Side-chain changes in an antibody Fv against a Solirubrobacter FHA domain-containing protein

Target sequence: MATGDSRSGGVRLVVLDGPDSGREFPLAGAFAIAIGRAEEAGIVIDDDQVSRRHALVTVFEDGARIDDLDSTNGTWVNGARIAVPHPLLEGDELRVGGTRLRLLIA

Starting Fv sequence: VH: EVQLVQSGAEVKKPGESLKISCKGSGYTFDFSFISWVRQMPGKGLEWMGFIFLGILSINYAPSFQGQVTISADKSISTAYLQWSSLKASDTAMYYCARIDLGPGAILRTSWGQGTLVTVSS VL: DIQMTQSPSSLSASVGDRVTITCRASQSIGSSLAWYQQKPGKAPKLLIYAADNLESGVPSRFSGSGSGTDFTLTISSLQPEDFATYYCQQLSRLPLTFGQGTKVEIK

The predicted pose of the binder on its target:
Amino acid sequence: MATGDSRSGGVRLVVLDGPDSGREFPLAGAFAIAIGRAEEAGIVIDDDQVSRRHALVTVFEDGARIDDLDSTNGTWVNGARIAVPHPLLEGDELRVGGTRLRLLIA
Amino acid sequence: EVQLVQSGAEVKKPGESLKISCKGSGYTFDFSFISWVRQMPGKGLEWMGFIFLGILSINYAPSFQGQVTISADKSISTAYLQWSSLKASDTAMYYCARIDLGPGAILRTSWGQGTLVTVSS
Amino acid sequence: DIQMTQSPSSLSASVGDRVTITCRASQSIGSSLAWYQQKPGKAPKLLIYAADNLESGVPSRFSGSGSGTDFTLTISSLQPEDFATYYCQQLSRLPLTFGQGTKVEIK
Repeated sequence: MATGDSRSGGVRLVVLDGPDSGREFPLAGAFAIAIGRAEEAGIVIDDDQVSRRHALVTVFEDGARIDDLDSTNGTWVNGARIAVPHPLLEGDELRVGGTRLRLLIA
Repeated sequence: EVQLVQSGAEVKKPGESLKISCKGSGYTFDFSFISWVRQMPGKGLEWMGFIFLGILSINYAPSFQGQVTISADKSISTAYLQWSSLKASDTAMYYCARIDLGPGAILRTSWGQGTLVTVSS
Repeated sequence: DIQMTQSPSSLSASVGDRVTITCRASQSIGSSLAWYQQKPGKAPKLLIYAADNLESGVPSRFSGSGSGTDFTLTISSLQPEDFATYYCQQLSRLPLTFGQGTKVEIK
């Protein structure tokens, strides 16, 4: 949850592998953030199997979800390719191209 | 600079349908949302919902879900707000506003000029 | 929904006055807050984005501050063209709610 609540710590995506391994991307402060290779993406991944606009994370009052942006290689949540908007839960593992990310809370 | 141009003012009767438009310039909308905002006479701004132009994904504010239809035609960079059956209480100014995703997740907005919709018998 | 409460609802001020308008969110929104100016019959105009960033072309007498739940728009020396209604909007999470507005009038 990208709420900015300092008592709960920050909701973030952490890159698990590849050139960006260990990088953290907060979901705080914006209702949406894109994942992709394009510089306009809020989460820029250095992976040529990632589309320029690959996925979009949208933040609601009561949660967050991820949408695939018609990417070439798909967006995967916990090993399953998503075809419709998919909720994001703590500990979820995302994959875009050859890059895995994990949703962490505090 | 990208601008939003809305369709002209409308005078309608209750029960009629209506579709108003918001045209942006260029093809830079892949990371853009087009919001619709209602302002009833003498009242404040109400967010109605938006469409993400990248995949035409739509989100409504709860109070507007089922009351209007938001859509877009990406090929002409145009978003729409549509009523199937207008009510007198739909009389308002309707704005479109673009929200752009950019580096660092910083959000900037820009607004169309507004479309006045008057619904009276 | 995140409730955005502006204070005051209206105020009267003279040219040259320092004007302060506040906006409180019912939950933390980080810094994802925009301030708008709206003159009668005109579209809203972005003044401040991300709580404290001045939009290009907006006079430096406007400034924003705050984070979390409490935000302030300040006009350091009110000018005749600043008599308008001001709105805040949170952009942290859906739905993207506005404050009720603050009307700034000539005293």

The target is an FHA domain-containing protein from Solirubrobacter. Its site comprises strand residues A32 to A34, L56, T58 to F60, R65, D67 and D68, with loops that supply A28 to F31, E40, R53, E61 and L69. Binder residues carry the prefix HC (heavy chain) or LC (light chain), and target residues carry none. Numbering is sequential along each chain and follows no antibody scheme. All structures and outcomes here are computed predictions, not measurements.

In the starting model, HC F33, HC F50, HC I99, HC L107, LC L94 and LC L96 surround target F31. The LC CDR3 backbone hydrogen-bonds to the backbone of F31, V59 and E61, and HC D30 forms a salt bridge with R53. Each trial is compared with the parent sequence, the best design up to that point.

If the binder takes on HC F31Y + HC F52L + LC R93F, its engagement with the target will likely be impaired. The pose shifts. HC Y31 leaves A34, A38, E40 and R53 and only grazes R65, HC L52 trades L56 and L69 for F60, and LC F93 moves from V59, F60 and E61 to G29, A30 and I33. HC D30 also loses contact with R53. The displacement cannot be assigned to any one change.

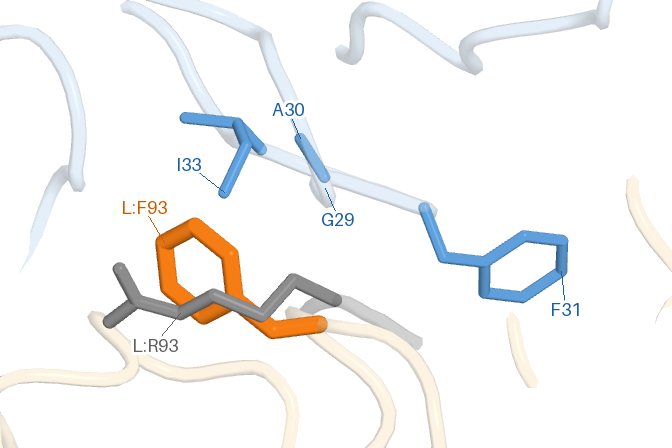
LC R93F near target G29, A30, F31 and I33, with the parent laid onto the new pose (old side chain gray, new orange, target blue). Throughout, dashed lines are the polar contacts of just the one model drawn; the discussion ignores those that don't recur across predictions.

HC L107V is predicted to leave binding about as it is. The shorter side chain gives up A30 but stays against F31, which HC L101 now also reaches, so continued cover of that ring may be sufficient. The parent sequence is kept.

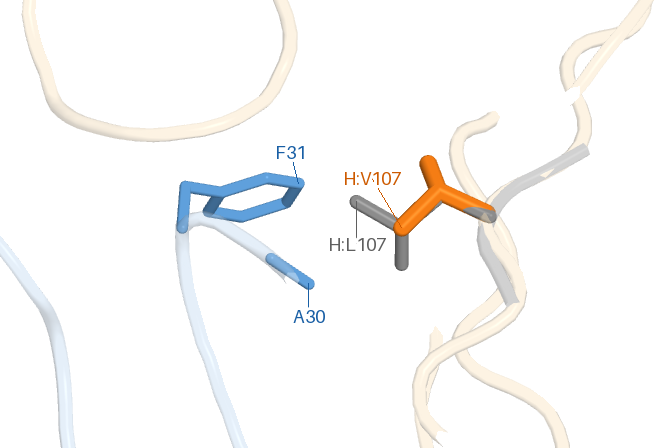
HC L107V beside target A30 and F31.

For LC S32Y, the predicted outcome is a decline in binding. Tyrosine lies against G29 and A30 but lacks serine's hydrogen bond to the G29 backbone. LC S92 gains such a bond, while HC F31 loses A38. A bulky ring may fit poorly against this loop.

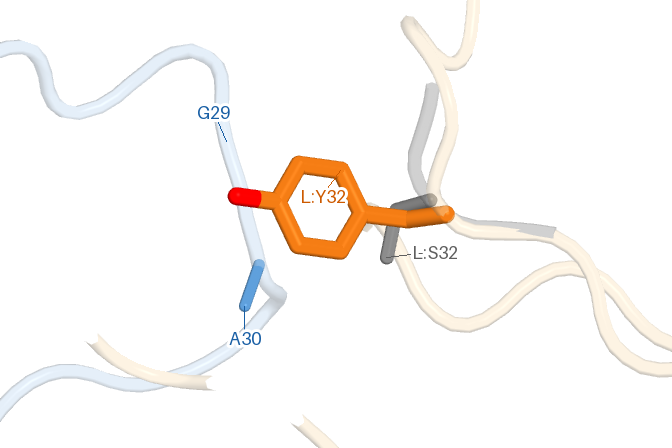
LC S32Y beside target G29 and A30.

With HC F33Y + HC F52Y + LC R93Y, engagement will likely be severely impaired. The Fv adopts another pose, in which HC Y33 keeps F31 but loses A32 and L56, HC Y52 has no stable partner, and LC Y93 lies on G29, A30 and I33. Hydroxyl groups may be costly on the nonpolar surface around L56, although the LC change could equally be responsible.

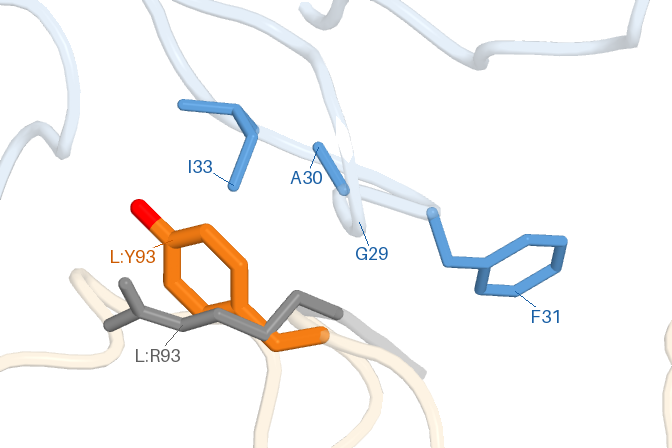
LC R93Y near target G29, A30, F31 and I33, with the parent laid onto the new pose.

HC N59D + HC A105V + LC L94F is predicted to weaken binding. HC D59 turns the hydrogen bond with R65 into a salt bridge, and HC V105 contacts G29 and A30 in place of I33. LC F94 retains its backbone bonds and F60 but loses F31 and T58. That lost packing plausibly outweighs the new charge pair.

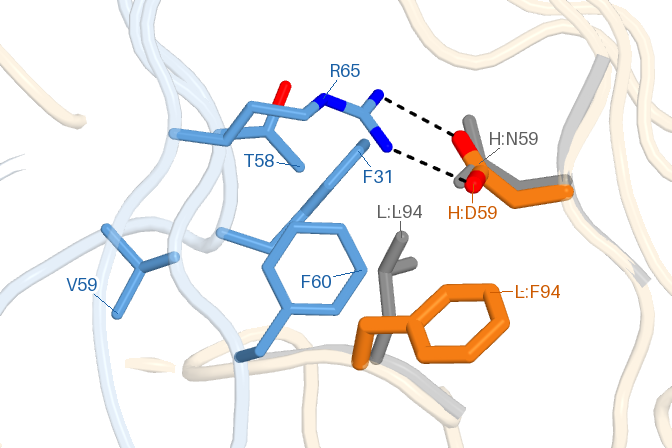
LC L94F and HC N59D with target F31, T58, V59, F60 and R65.

The next trial makes HC F33R + HC F52L + LC L94E, and the computed outcome is a steep decline. The binder docks differently: HC R33 pairs with D67 and bonds to the backbone of D68 and A83, HC L52 only skims D68 to D70, and LC E94 loses the backbone bonds to V59 and E61. Charges replace hydrophobic neighbours of F31, which probably disfavors the original pose.

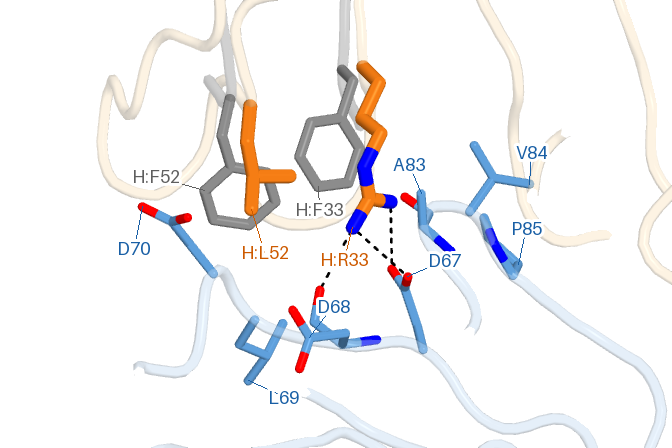
HC F33R and HC F52L near target D67 to D70 and A83 to P85, with the parent laid onto the new pose.

If the binder takes on HC D30E + LC S32Y + LC R93L, engagement will likely be greatly impaired. HC E30 still touches R53 but forms no salt bridge, and LC Y32 again loses the bond to G29. LC L93 keeps arginine's packing partners, yet neighbouring LC L94 loses its backbone bond to E61. The decline exceeds that of LC S32Y alone, suggesting a further cost from one or both other changes.

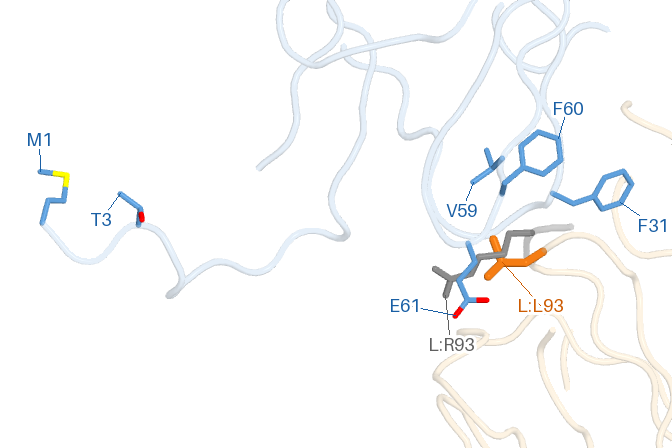
LC R93L with target F31, V59, F60 and E61.

The expected effect of HC F31L + HC L101I + LC R93N is to weaken binding. HC L31 keeps A34, E40 and R53 but not A38, and HC I101 stays on A32. LC N93 gives up V59 and bonds to the F60 backbone. Elsewhere, the HC D30 salt bridge to R53 and the LC Q27 bond to E61 disappear, which may account for the decline.

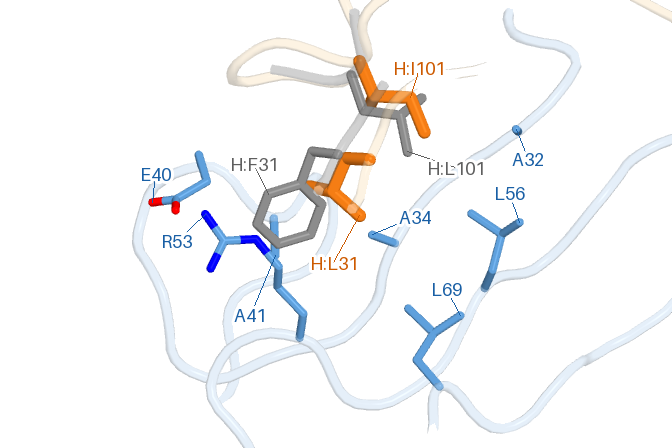
HC F31L and HC L101I with target A32, A34, E40 and R53.

For HC F29D + HC F31L + LC S32A, the predicted outcome is an improvement, and this design becomes the parent sequence. HC F29 has no lasting target contact, whereas HC D29 brushes R53 and may offer it favorable negative charge. HC L31 again rests on A34, E40 and R53. LC A32 only grazes A28 and G29, so serine's hydrogen bond appears dispensable here. The individual contributions are not separated.

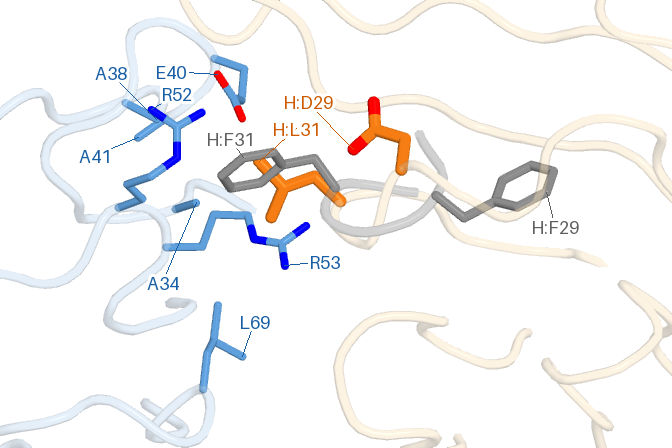
HC F31L and HC F29D with target A34, A38, E40, R52 and R53.

With HC L31F + HC L107I + LC L94S, engagement will likely be impaired. The restored HC F31 adds A38 and A41, and HC I107 keeps A30 and F31. LC S94 preserves the backbone bonds but, like phenylalanine there, loses F31 and T58. This again suggests that leucine's shape suits the position, although the change is not isolated.

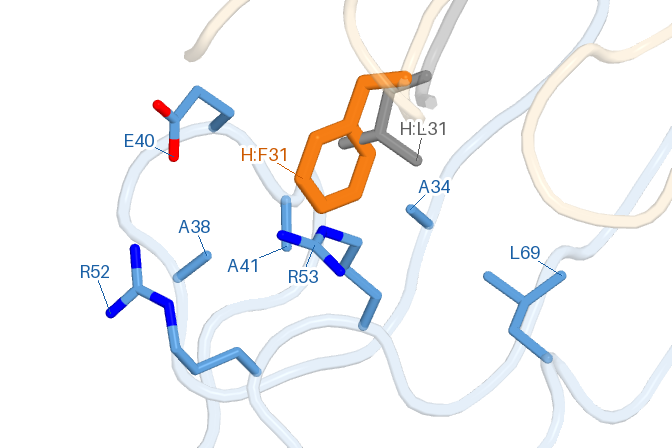
HC L31F with target A34, A38, E40, A41 and R53.

HC N59Q + HC P103R + LC D52I leaves modelled binding about as it is and is not carried forward. HC Q59 keeps F60 but loses the bond to R65, HC R103 skims E39 and E40 as the parent's proline does, and LC position 52 remains without a stable contact. HC A105 also loses I33. These interactions seem to have little net weight.

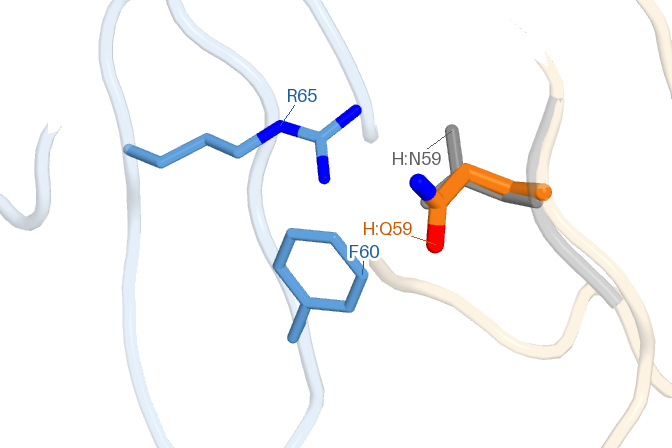
HC N59Q beside target F60 and R65.

The change LC L91D gives a predicted improvement and joins the parent sequence. Both residues make the same backbone hydrogen bond with F31, while HC P103 now settles against E40. Aspartate shows no new contact of its own, so the contacts do not clearly explain the gain.

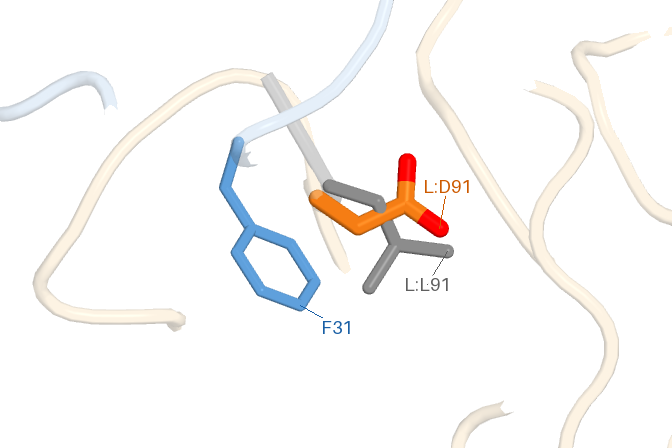
LC L91D beside target F31.

If the binder takes on HC I106V, engagement will likely be preserved. Neither side chain contacts the target consistently, and the parent's hydrogen bond from LC S92 to the A28 backbone is lost without evident cost. The change is not retained.

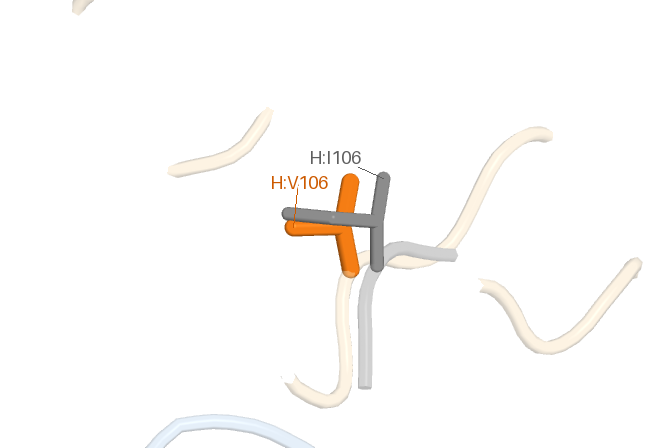
HC I106V, with no target residue close enough to be drawn.

LC G30Y is expected to leave binding much as it is. Tyrosine reaches S8 and A28, where glycine has no stable partner, but this peripheral packing apparently adds little. The parent sequence stands.

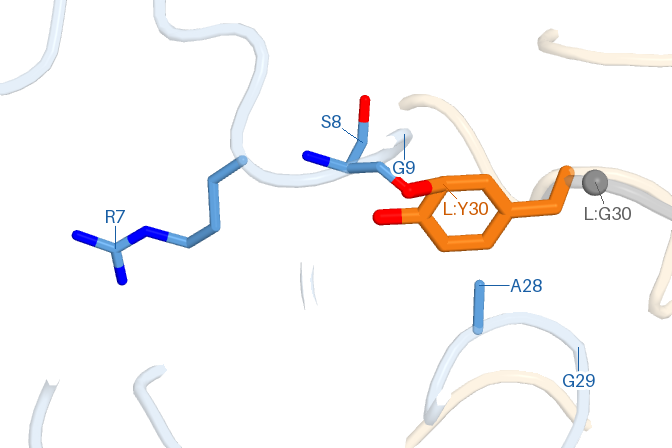
LC G30Y with target R7, S8, G9, A28 and G29.

For HC L31R, the predicted outcome is a large decline. The pose shifts, arginine lies on P85 instead of A34, E40 and R53, and HC L107 loses A30, although LC D91 gains packing against F31. A long cation probably suits neither nonpolar A34 nor positively charged R53, despite the nearby E40.

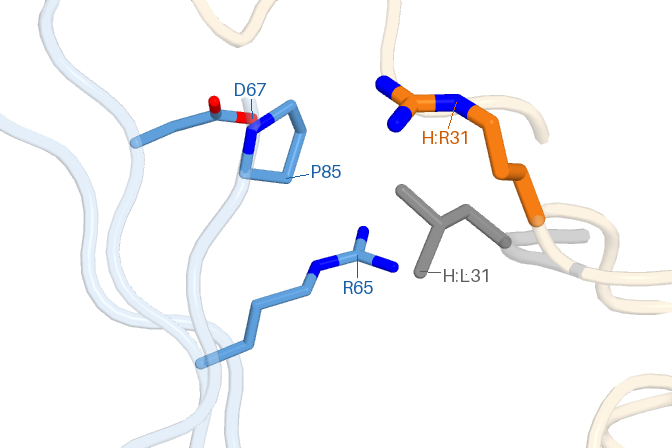
HC L31R near target R65, D67 and P85, with the parent laid onto the new pose.

The best design overall carries HC F29D + HC F31L + LC S32A + LC L91D. It is predicted to bind better than the starting Fv, and its interface is modelled with confidence.

Final Fv sequence: VH: EVQLVQSGAEVKKPGESLKISCKGSGYTDDLSFISWVRQMPGKGLEWMGFIFLGILSINYAPSFQGQVTISADKSISTAYLQWSSLKASDTAMYYCARIDLGPGAILRTSWGQGTLVTVSS VL: DIQMTQSPSSLSASVGDRVTITCRASQSIGSALAWYQQKPGKAPKLLIYAADNLESGVPSRFSGSGSGTDFTLTISSLQPEDFATYYCQQDSRLPLTFGQGTKVEIK

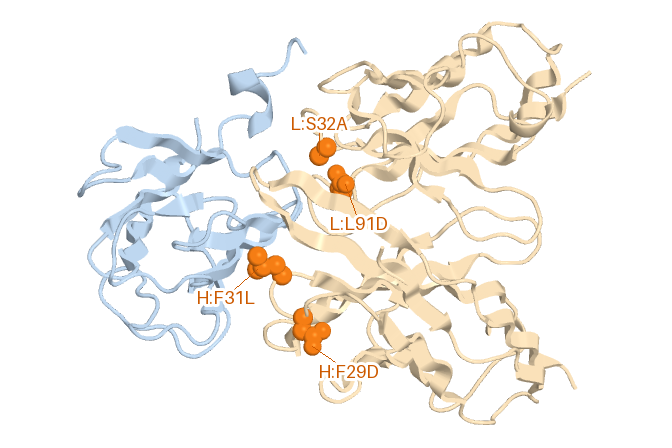
The whole final complex, with the target pale blue, the binder pale orange and side chains that differ from the start as orange spheres.

The predictions favor a hydrophobic enclosure for target F31, built from HC F33, HC F50, HC I99, HC L107, LC L94 and LC L96, with valine tolerated at HC 107. Nonpolar HC F52 and HC I55 cover L69, and the LC CDR3 backbone pairs with F31, V59 and E61. In that loop the favored residues are LC D91, LC R93 and LC L94, although replacements of the latter two are tested only alongside other changes. Near R53, the models favor aspartate at HC 30 and a nonpolar side chain at HC 31, with HC D29, HC L31 and a small LC A32 supported as a group. They disfavor arginine at HC 31, tyrosine at LC 32 and combinations that put charge or hydroxyl groups at HC 33 or LC 94, and they show no clear benefit from an added ring at LC 30.